The starting design is a 63-residue helical minibinder whose second and third helices rest against a short helix of its target, a CHRD domain-containing protein. All structures and changes in binding described here are predictions, not measurements.

Target sequence: MHKAFTVSLCALTASMAMLSASSVQAATEKMHVTMTAAQEVPPNDSKATGTARFRFNPATKEVTWSITTKDLSSAAVAAHIHGPAAPGANAGVVINLAPNGMANPLKGSAKLTDDQVVDLLGGKDYVNVHTTTNPKGEIRGQITP

Starting design: SEEAKKSIEKQLGDASPEEAIKELFSMRDAVKEAAGGDYASEAFKESMSAIVEVLVDVRAAQQ

Predicted starting complex, target first:
Amino acid sequence: MHKAFTVSLCALTASMAMLSASSVQAATEKMHVTMTAAQEVPPNDSKATGTARFRFNPATKEVTWSITTKDLSSAAVAAHIHGPAAPGANAGVVINLAPNGMANPLKGSAKLTDDQVVDLLGGKDYVNVHTTTNPKGEIRGQITP
Amino acid sequence: SEEAKKSIEKQLGDASPEEAIKELFSMRDAVKEAAGGDYASEAFKESMSAIVEVLVDVRAAQQ
């Protein structure tokens, strides 16, 4: 009276395509930031703009940058990564982007602590440029992917 | 370390990338609180390094 049920489990051979996270492109993080006065806290009415390009190397924990600005209201005096802060809030300096003085383009590198890496990769940091007219910051952008 | 990284990945399970990033921030905060300011210890360094490695992998998967 009892027939044995044979349930044939066809294992779905998902050929797990190995997501090769080992590609050279996957090993570097690139972040492109547009800086504006409207993103500063408080916002200002400067017409200046800027672009910050960051490259982060996870193996060395080194970040490199190239920053350009246009139409600053006065002389640039500093550039920083600040964090942690969301848009609309301010935070302390994490990295001095111009340890040898301002330039345009401004280029440099720094090694991050693991805690700083978590904030940077998590989108918790912003970049800004300070000027003589706007010593608390003229243009700002959130550093996100 | 590979052991610490695997432990974190196990805790995250099948979380979405957004949920995983949120959990990784929570883990970072917990590790810092447990260290009580002793950021030179090997335990702290190992935990933080593993969190960074998993975060890098999660962000790569979002790209």
């Amino acid at each position: 009276m009892h027939k044995a049920f044979t349930v044939s489990l066809c294992a779905l051979t998902a050929s797990m395509a190995m997501l090769s996270a080992s590609s050279v492109q996957a090993a570097t993080e690139k972040m492109h930031v547009t800086m504006t006065a409207a993103q500063e806290v408080p916002p200002n009415d400067s017409k200046a703009t800027g672009t910050a390009r960051f490259r982060f190397n996870p193996a060395t924990k080194e970040v490199t940058w190239s920053i350009t600005t246009k139409d600053l209201s006065s002389a640039a005096v500093a550039a920083h990564i600040h964090g942690p802060a969301a848009p609309g809030a301010n935070a302390g300096v994490v990295i001095n982007l111009a340890p040898n003085g301002m330039a345009n383009p401004l280029k440099g590198s720094a090694k991050l602590t693991d805690d700083q890496v978590v904030d940077l990769l998590g989108g918790k940091d912003y970049v800004n440029v300070h000027t003589t007219t706007n010593p608390k910051g003229e243009i700002r952008g959130q550093i996100t992917p | 370390s590979e052991e610490a990284k695997k432990s974190i990945e196990k805790q995250l399970g099948d979380a979405s990338p957004e949920e995983a990033i949120k959990e990784l921030f929570s883990m970072r905060d917990a590790v810092k609180e447990a260290a009580g300011g002793d950021y030179a210890s090997e335990a702290f360094k190992e935990s933080m390094s593993a969190i960074v490695e998993v975060l890098v992998d999660v962000r790569a998967a979002q790209q």

On the binder's second helix, Phe25 lies against target Val118, Gly122 and Lys124, while Arg28 and Lys32 form salt bridges to target Asp115. Along the third, Met48 and Ser49 meet target Asp114; Val52, Leu55 and Val56 cover the target's nonpolar Val117, Val118, Leu121 and Pro58; and Arg59 pairs with target Glu29. Each mutant carries replacements in the binder and is built from the running best, initially this design.

## Mutant 1

Phenylalanine 25, on target Val118, Gly122 and Lys124, changes to leucine, and valine 56, on target Pro58, to glutamate. In short, predicted binding is worse. No reliable pose emerges, but a charge beside the proline ring may be unfavorable.

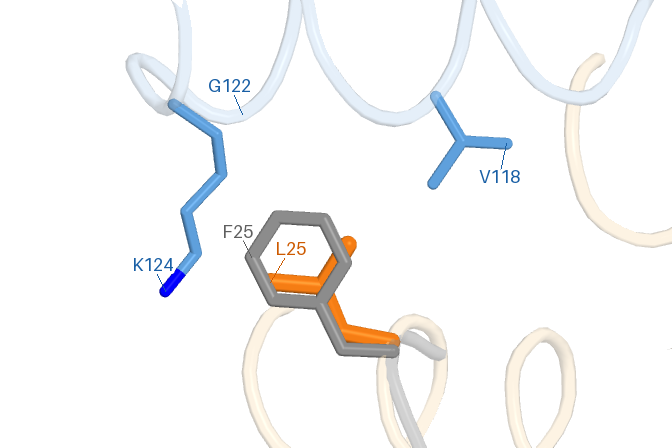
Phenylalanine 25 (gray) to leucine (orange), overlaid on the earlier pose, with target Val118, Gly122 and Lys124 (blue). Here and below, any dashes link polar atoms that lie close in one sampled model; the discussion ignores those that don't recur across predictions.

## Mutant 2

The replacements are valine 52 to arginine, leucine 55 to tryptophan and arginine 59 to leucine. On the target, the valine touches Asp114 and Val117, the leucine Val118 and Leu121, and the arginine Glu29, Leu121 and Pro145. After these changes, predicted affinity is lower. The pose is uncertain; crowding and a lost salt bridge are both plausible causes.

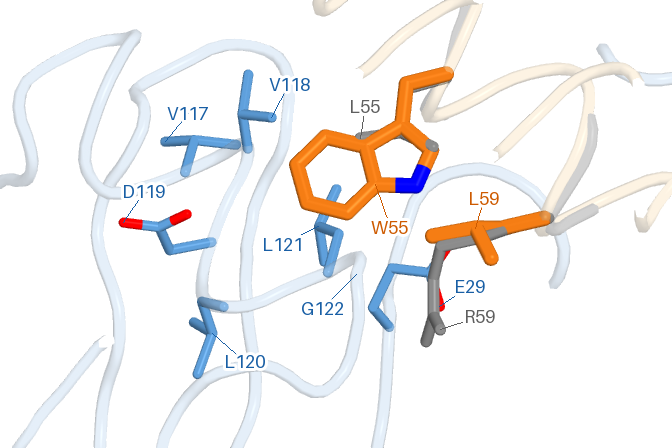
Arginine 59 to leucine and leucine 55 to tryptophan, overlaid near target Glu29, Val118 and Leu121.

## Mutant 3

Methionine 48, against target Asp114 and Asp115, changes to arginine, and leucine 55, against target Val118 and Leu121, to valine. For this mutant, computed affinity declines. Its contacts cannot be assigned, though valine may be too short to cover the nonpolar patch.

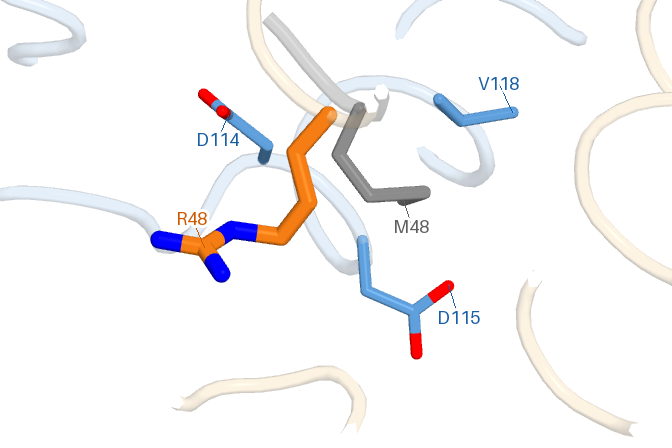
Methionine 48 to arginine, overlaid near target Asp114, Asp115 and Val118.

## Mutant 4

Phenylalanine 25 changes to isoleucine, glutamate 33 to leucine and valine 56 to leucine. The phenylalanine touches target Val118, Gly122 and Lys124, the valine touches target Pro58, and the glutamate has no steady partner. Judged against the running best, the modelled hold is firmer, and all three replacements are kept.

Ile25 retains target Gly122 and Lys124, Leu56 stays on target Pro58, and Leu33 remains outside the interface. Binder Ile21 now reaches target Gly122, while Ser49 loses its backbone hydrogen bond to target Asp114. The smaller residue at 25 may let the helix settle closer, although its effect is not isolated.

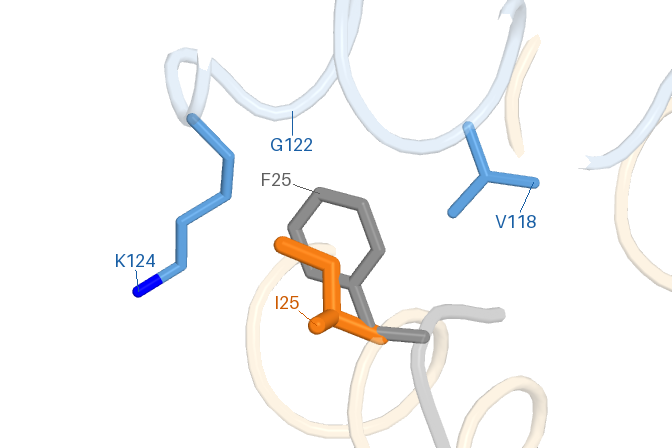
Phenylalanine 25 to isoleucine, with target Val118, Gly122 and Lys124.

## Mutant 5

Glycine 13, in a loop without steady target contact, changes to isoleucine, and lysine 32, paired with target Asp115, to tyrosine. The prediction, in brief, is far worse binding. No dependable pose results. Tyrosine cannot keep the salt bridge, and the loop may need glycine's flexibility.

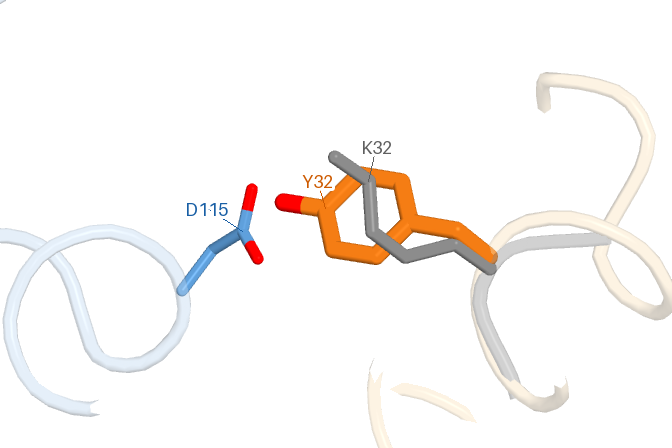
Lysine 32 to tyrosine, overlaid near target Asp115.

## Mutant 6

Glycine 13, outside the interface, changes to proline, and leucine 55, on target Val118 and Leu121, to phenylalanine. Afterwards, expected affinity is much lower. The placement is unclear; proline could strain the loop, or the aromatic ring could crowd the interface.

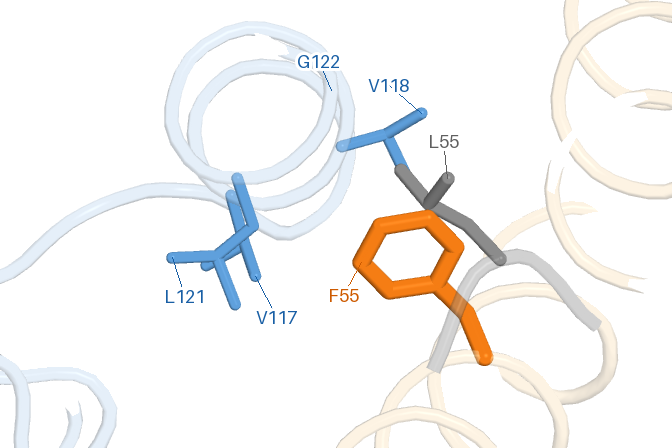
Leucine 55 to phenylalanine, with target Val117, Val118, Leu121 and Gly122.

## Mutant 7

Glutamate 9, with no steady target partner, changes to aspartate, and leucine 56, on target Pro58, to methionine. For this pair, predicted affinity declines steeply. Without a reliable pose, contacts do not explain so large an effect, though aspartate generally favors helices less than glutamate does.

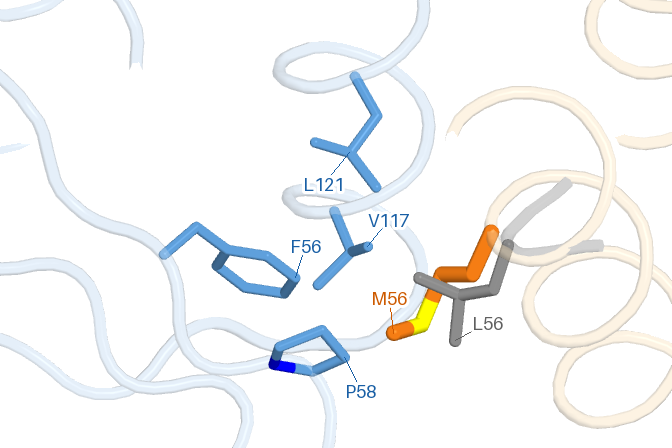
Leucine 56 to methionine, overlaid near target Phe56, Pro58 and Leu121.

## Mutant 8

Isoleucine 21, on target Gly122, changes to aspartate, and leucine 56, on target Pro58, to glutamine. Compared with the running best, the modelled grip is far looser. The pose is unresolved, but both replacements put polar groups at nonpolar contacts, where shedding water is probably costly.

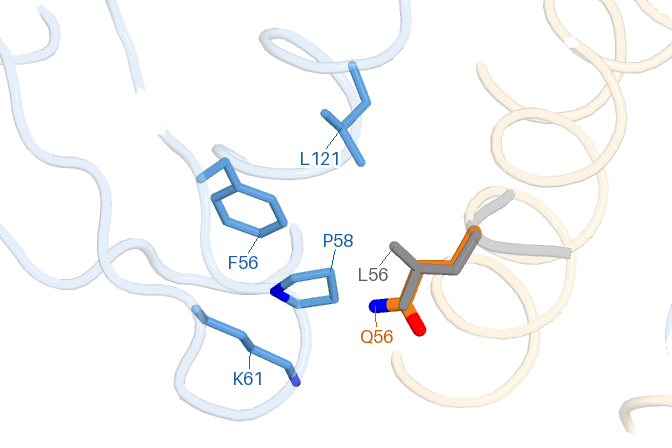
Leucine 56 to glutamine, overlaid near target Phe56, Pro58 and Leu121.

## Mutant 9

Arginine 28 changes to isoleucine, leucine 56 to lysine and aspartate 57 to alanine. The arginine bridges target Asp115 and Asp119, the leucine touches target Pro58, and the aspartate has no lasting contact. In short, much worse binding is expected. No clear pose emerges; the lost salt bridges and a charge beside the proline may both contribute.

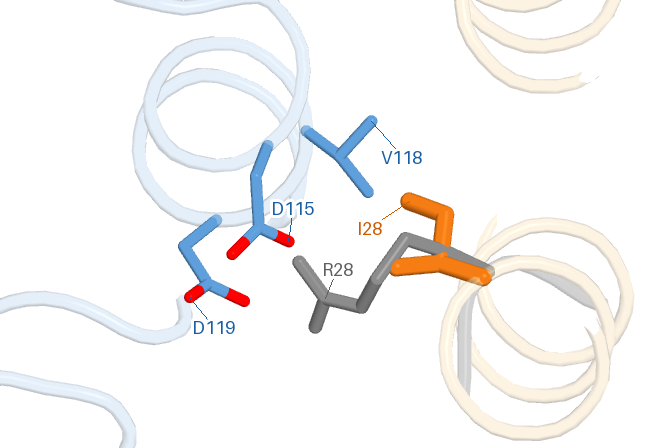
Arginine 28 to isoleucine, overlaid near target Asp115, Val118 and Asp119.

## Mutant 10

Glutamate 46, without steady target contact, changes to alanine, and leucine 56, on target Pro58, returns to valine. After these replacements, predicted affinity is much higher, and this becomes the running best.

The pose shifts, Val56 rests on target Pro58, and Ser49 regains its backbone hydrogen bond to target Asp114. Ala46 makes no steady contact. Valine may seat the helix better, while alanine may stabilize it or reduce repulsion from the acidic site; the two contributions cannot be separated.

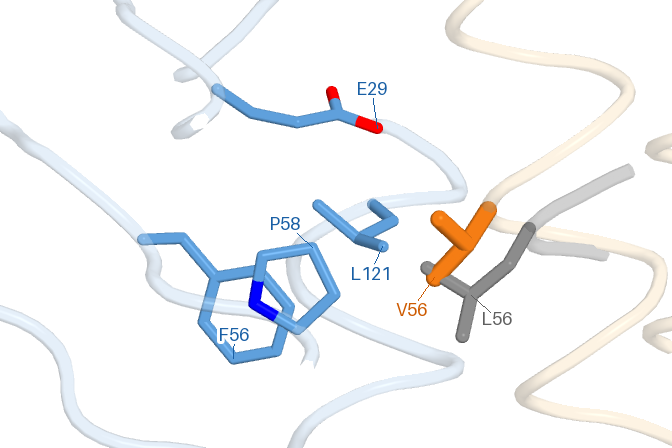
Leucine 56 to valine, with target Glu29, Phe56, Pro58 and Leu121.

## Mutant 11

Lysine 32, paired with target Asp115, changes to tyrosine, and valine 56, on target Pro58, to serine. For this mutant, computed affinity falls sharply. Its placement is uncertain, but losing both a charge pair and nonpolar surface is a likely cause.

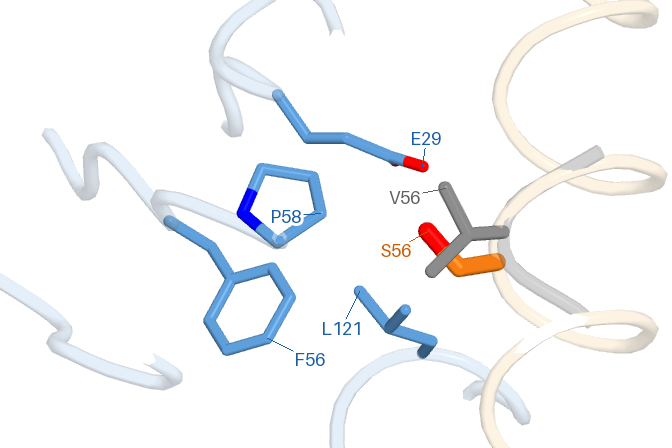
Valine 56 to serine, overlaid near target Phe56, Pro58 and Leu121.

## Mutant 12

Lysine 32, the partner of target Asp115, changes to leucine, and glutamine 62, which grazes target Pro145, to threonine. Against the running best, the predicted hold is far weaker. No trustworthy pose results. Since the glutamine is peripheral, the missing salt bridge is the likelier explanation.

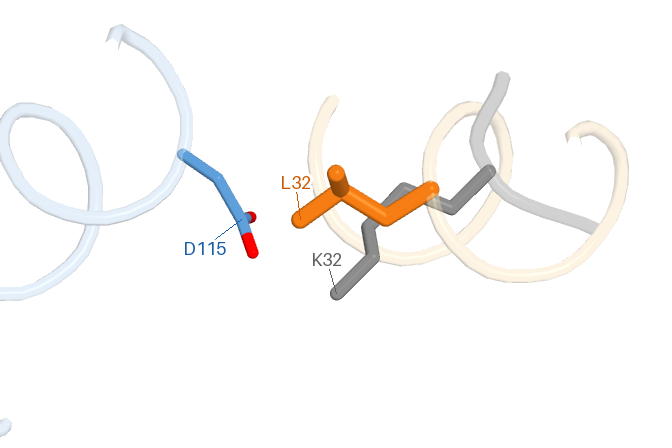
Lysine 32 to leucine, overlaid near target Asp115.

## Mutant 13

Lysine 45, which brushes target Asp114, changes to isoleucine, and methionine 48, against target Asp114 and Asp115, to tyrosine. Put briefly, predicted binding is far worse. The new contacts are unknown; a rigid ring may fit poorly here, and a positive charge near the aspartates is also lost.

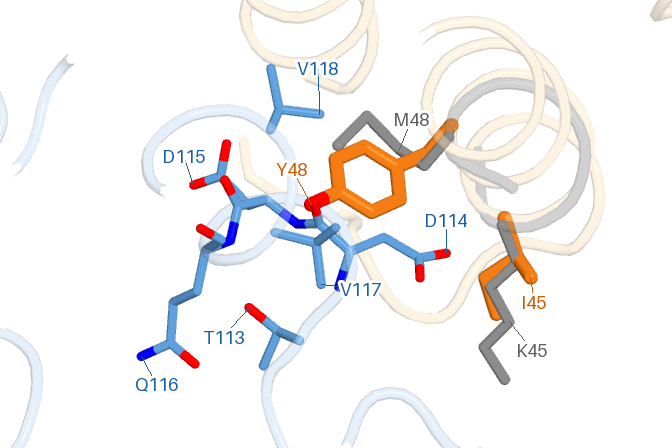
Methionine 48 to tyrosine and lysine 45 to isoleucine, overlaid near target Asp114 and Asp115.

## Mutant 14

Lysine 45, at the edge of target Asp114, changes to arginine, and methionine 48, on target Asp114 and Asp115, to lysine. Afterwards, computed affinity is much lower.

The pose shifts and Arg45 finds no steady partner. Lys48 forms a salt bridge with target Asp115, but binder Lys32 loses that same partner, and Ser49 loses its hydrogen bond to target Asp114. The new charge pair appears to displace an existing one.

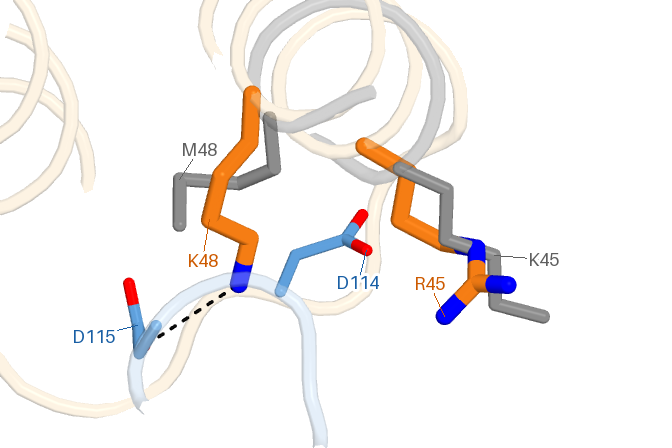
Methionine 48 to lysine and lysine 45 to arginine, with target Asp114 and Asp115.

## Mutant 15

Isoleucine 21 changes to glutamine, arginine 59 to glutamate and glutamine 63 to leucine. On the target, the isoleucine touches Gly122, the arginine meets Glu29, Leu121 and Pro145, and the glutamine skims Glu29 and Lys30. For this combination, expected affinity drops greatly. The pose is undetermined, but Glu59 would plausibly repel target Glu29.

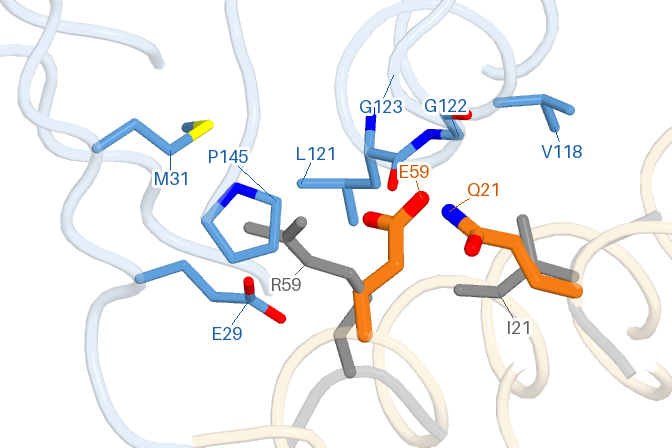
Arginine 59 to glutamate and isoleucine 21 to glutamine, overlaid near target Glu29, Leu121 and Gly122.

## Mutant 16

Arginine 28, which engages target Asp115, Val118 and Asp119, changes to leucine, and leucine 55, on target Val118 and Leu121, to valine. Beside the running best, the modelled hold is much looser. No secure placement is found, perhaps because salt bridges and nonpolar packing are removed together.

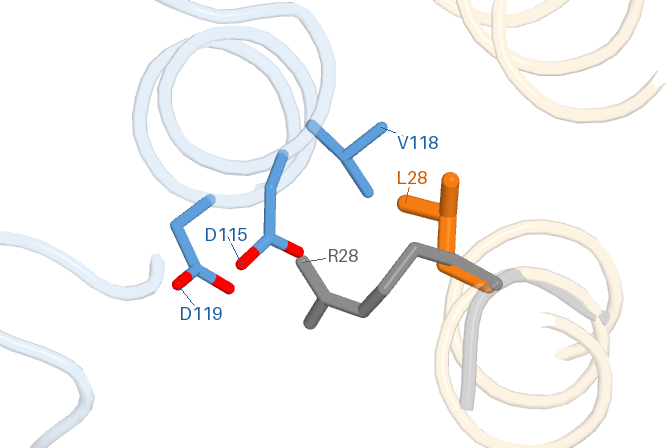
Arginine 28 to leucine, overlaid near target Asp115, Val118 and Asp119.

## Mutant 17

Glutamate 23 changes to leucine and phenylalanine 44 to histidine; neither original residue steadily touches the target. In short, binding is predicted to be better, and both replacements are carried forward. The new residues also lack steady partners, so contacts do not explain the gain. Reduced negative charge or altered helix packing might contribute.

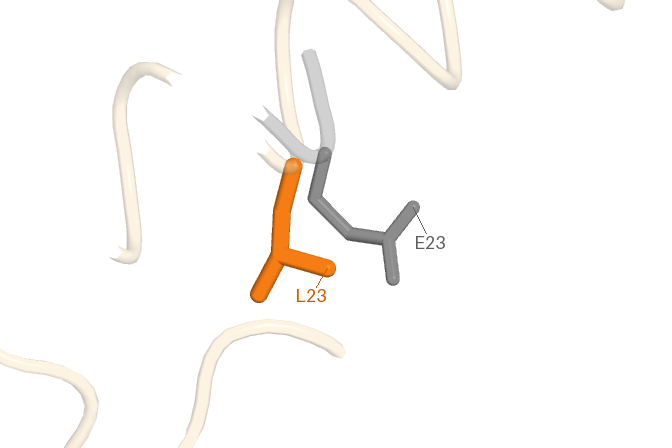
Glutamate 23 to leucine, with no target residue near enough to draw.

## Mutant 18

Leucine 55, on target Val118 and Leu121, changes to tryptophan, and arginine 59, on target Glu29, Leu121 and Pro145, to tyrosine. After both replacements, predicted affinity is far lower. The pose is unreliable; two bulky rings may crowd the site, and neither can supply the salt bridge.

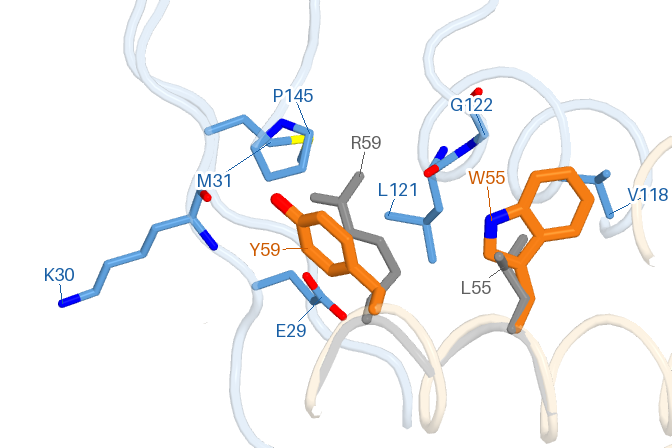
Arginine 59 to tyrosine and leucine 55 to tryptophan, overlaid near target Glu29, Val118 and Leu121.

## Mutant 19

Valine 52, against target Asp114 and Val117, changes to leucine, and leucine 55, against target Val118 and Leu121, to methionine. For this mutant, computed affinity declines sharply. Both new residues keep the same partners, so contacts alone do not account for the loss. The longer side chains may fit less snugly.

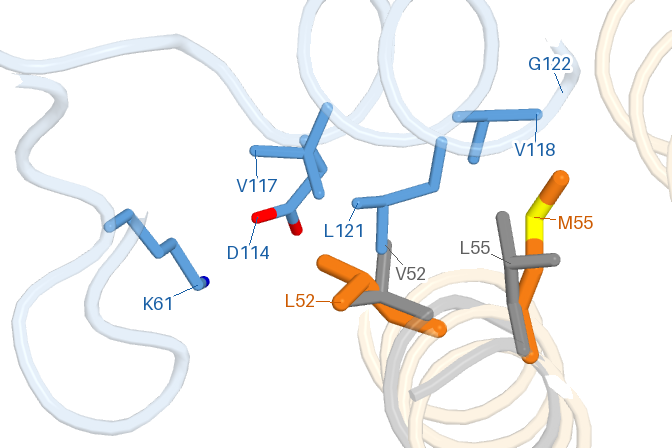
Valine 52 to leucine and leucine 55 to methionine, with target Asp114, Val117, Val118 and Leu121.

## What the predictions favor

The best design is mutant 17, with a confidently modelled interface and far better predicted binding than the start. It carries glutamate 23 to leucine, phenylalanine 25 to isoleucine, glutamate 33 to leucine, phenylalanine 44 to histidine and glutamate 46 to alanine.

Final design: SEEAKKSIEKQLGDASPEEAIKLLISMRDAVKLAAGGDYASEAHKASMSAIVEVLVDVRAAQQ

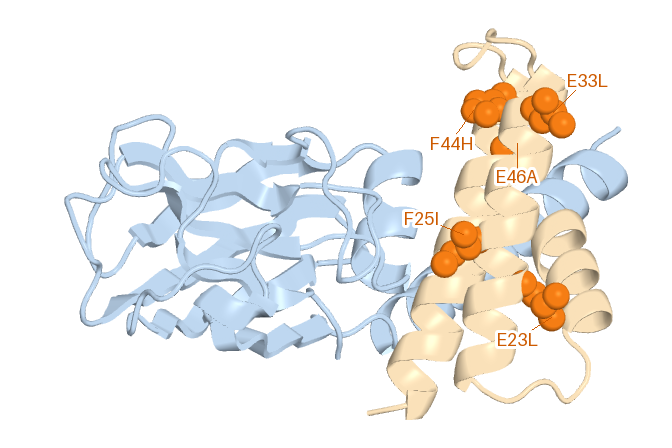
The final complex, with the target pale blue, the binder pale orange and side chains that differ from the start as orange spheres.

The predictions favor a compact nonpolar center flanked by positive charges. Binder Arg28 pairs with target Asp115 and Asp119, Lys32 with target Asp115, and Arg59 with target Glu29; both arginines also hydrogen-bond to the target backbone. Between them, binder Val52, Leu55 and Val56 supply modestly sized, branched side chains for target Val117, Val118, Leu121 and Pro58. Flexible, uncharged Met48 lies against target Asp114 and Asp115, while Ile21 and Ile25 cover the area around target Gly122.

Every improvement also removes a binder glutamate outside the interface, which may suit this acidic site, although no replacement is tested alone. With that caveat, the predictions favor keeping the three positive residues and the loop's Gly13, and avoiding aromatic or positive residues at binder position 48, larger residues at 52, departures from leucine at 55, and polar or long side chains at 56.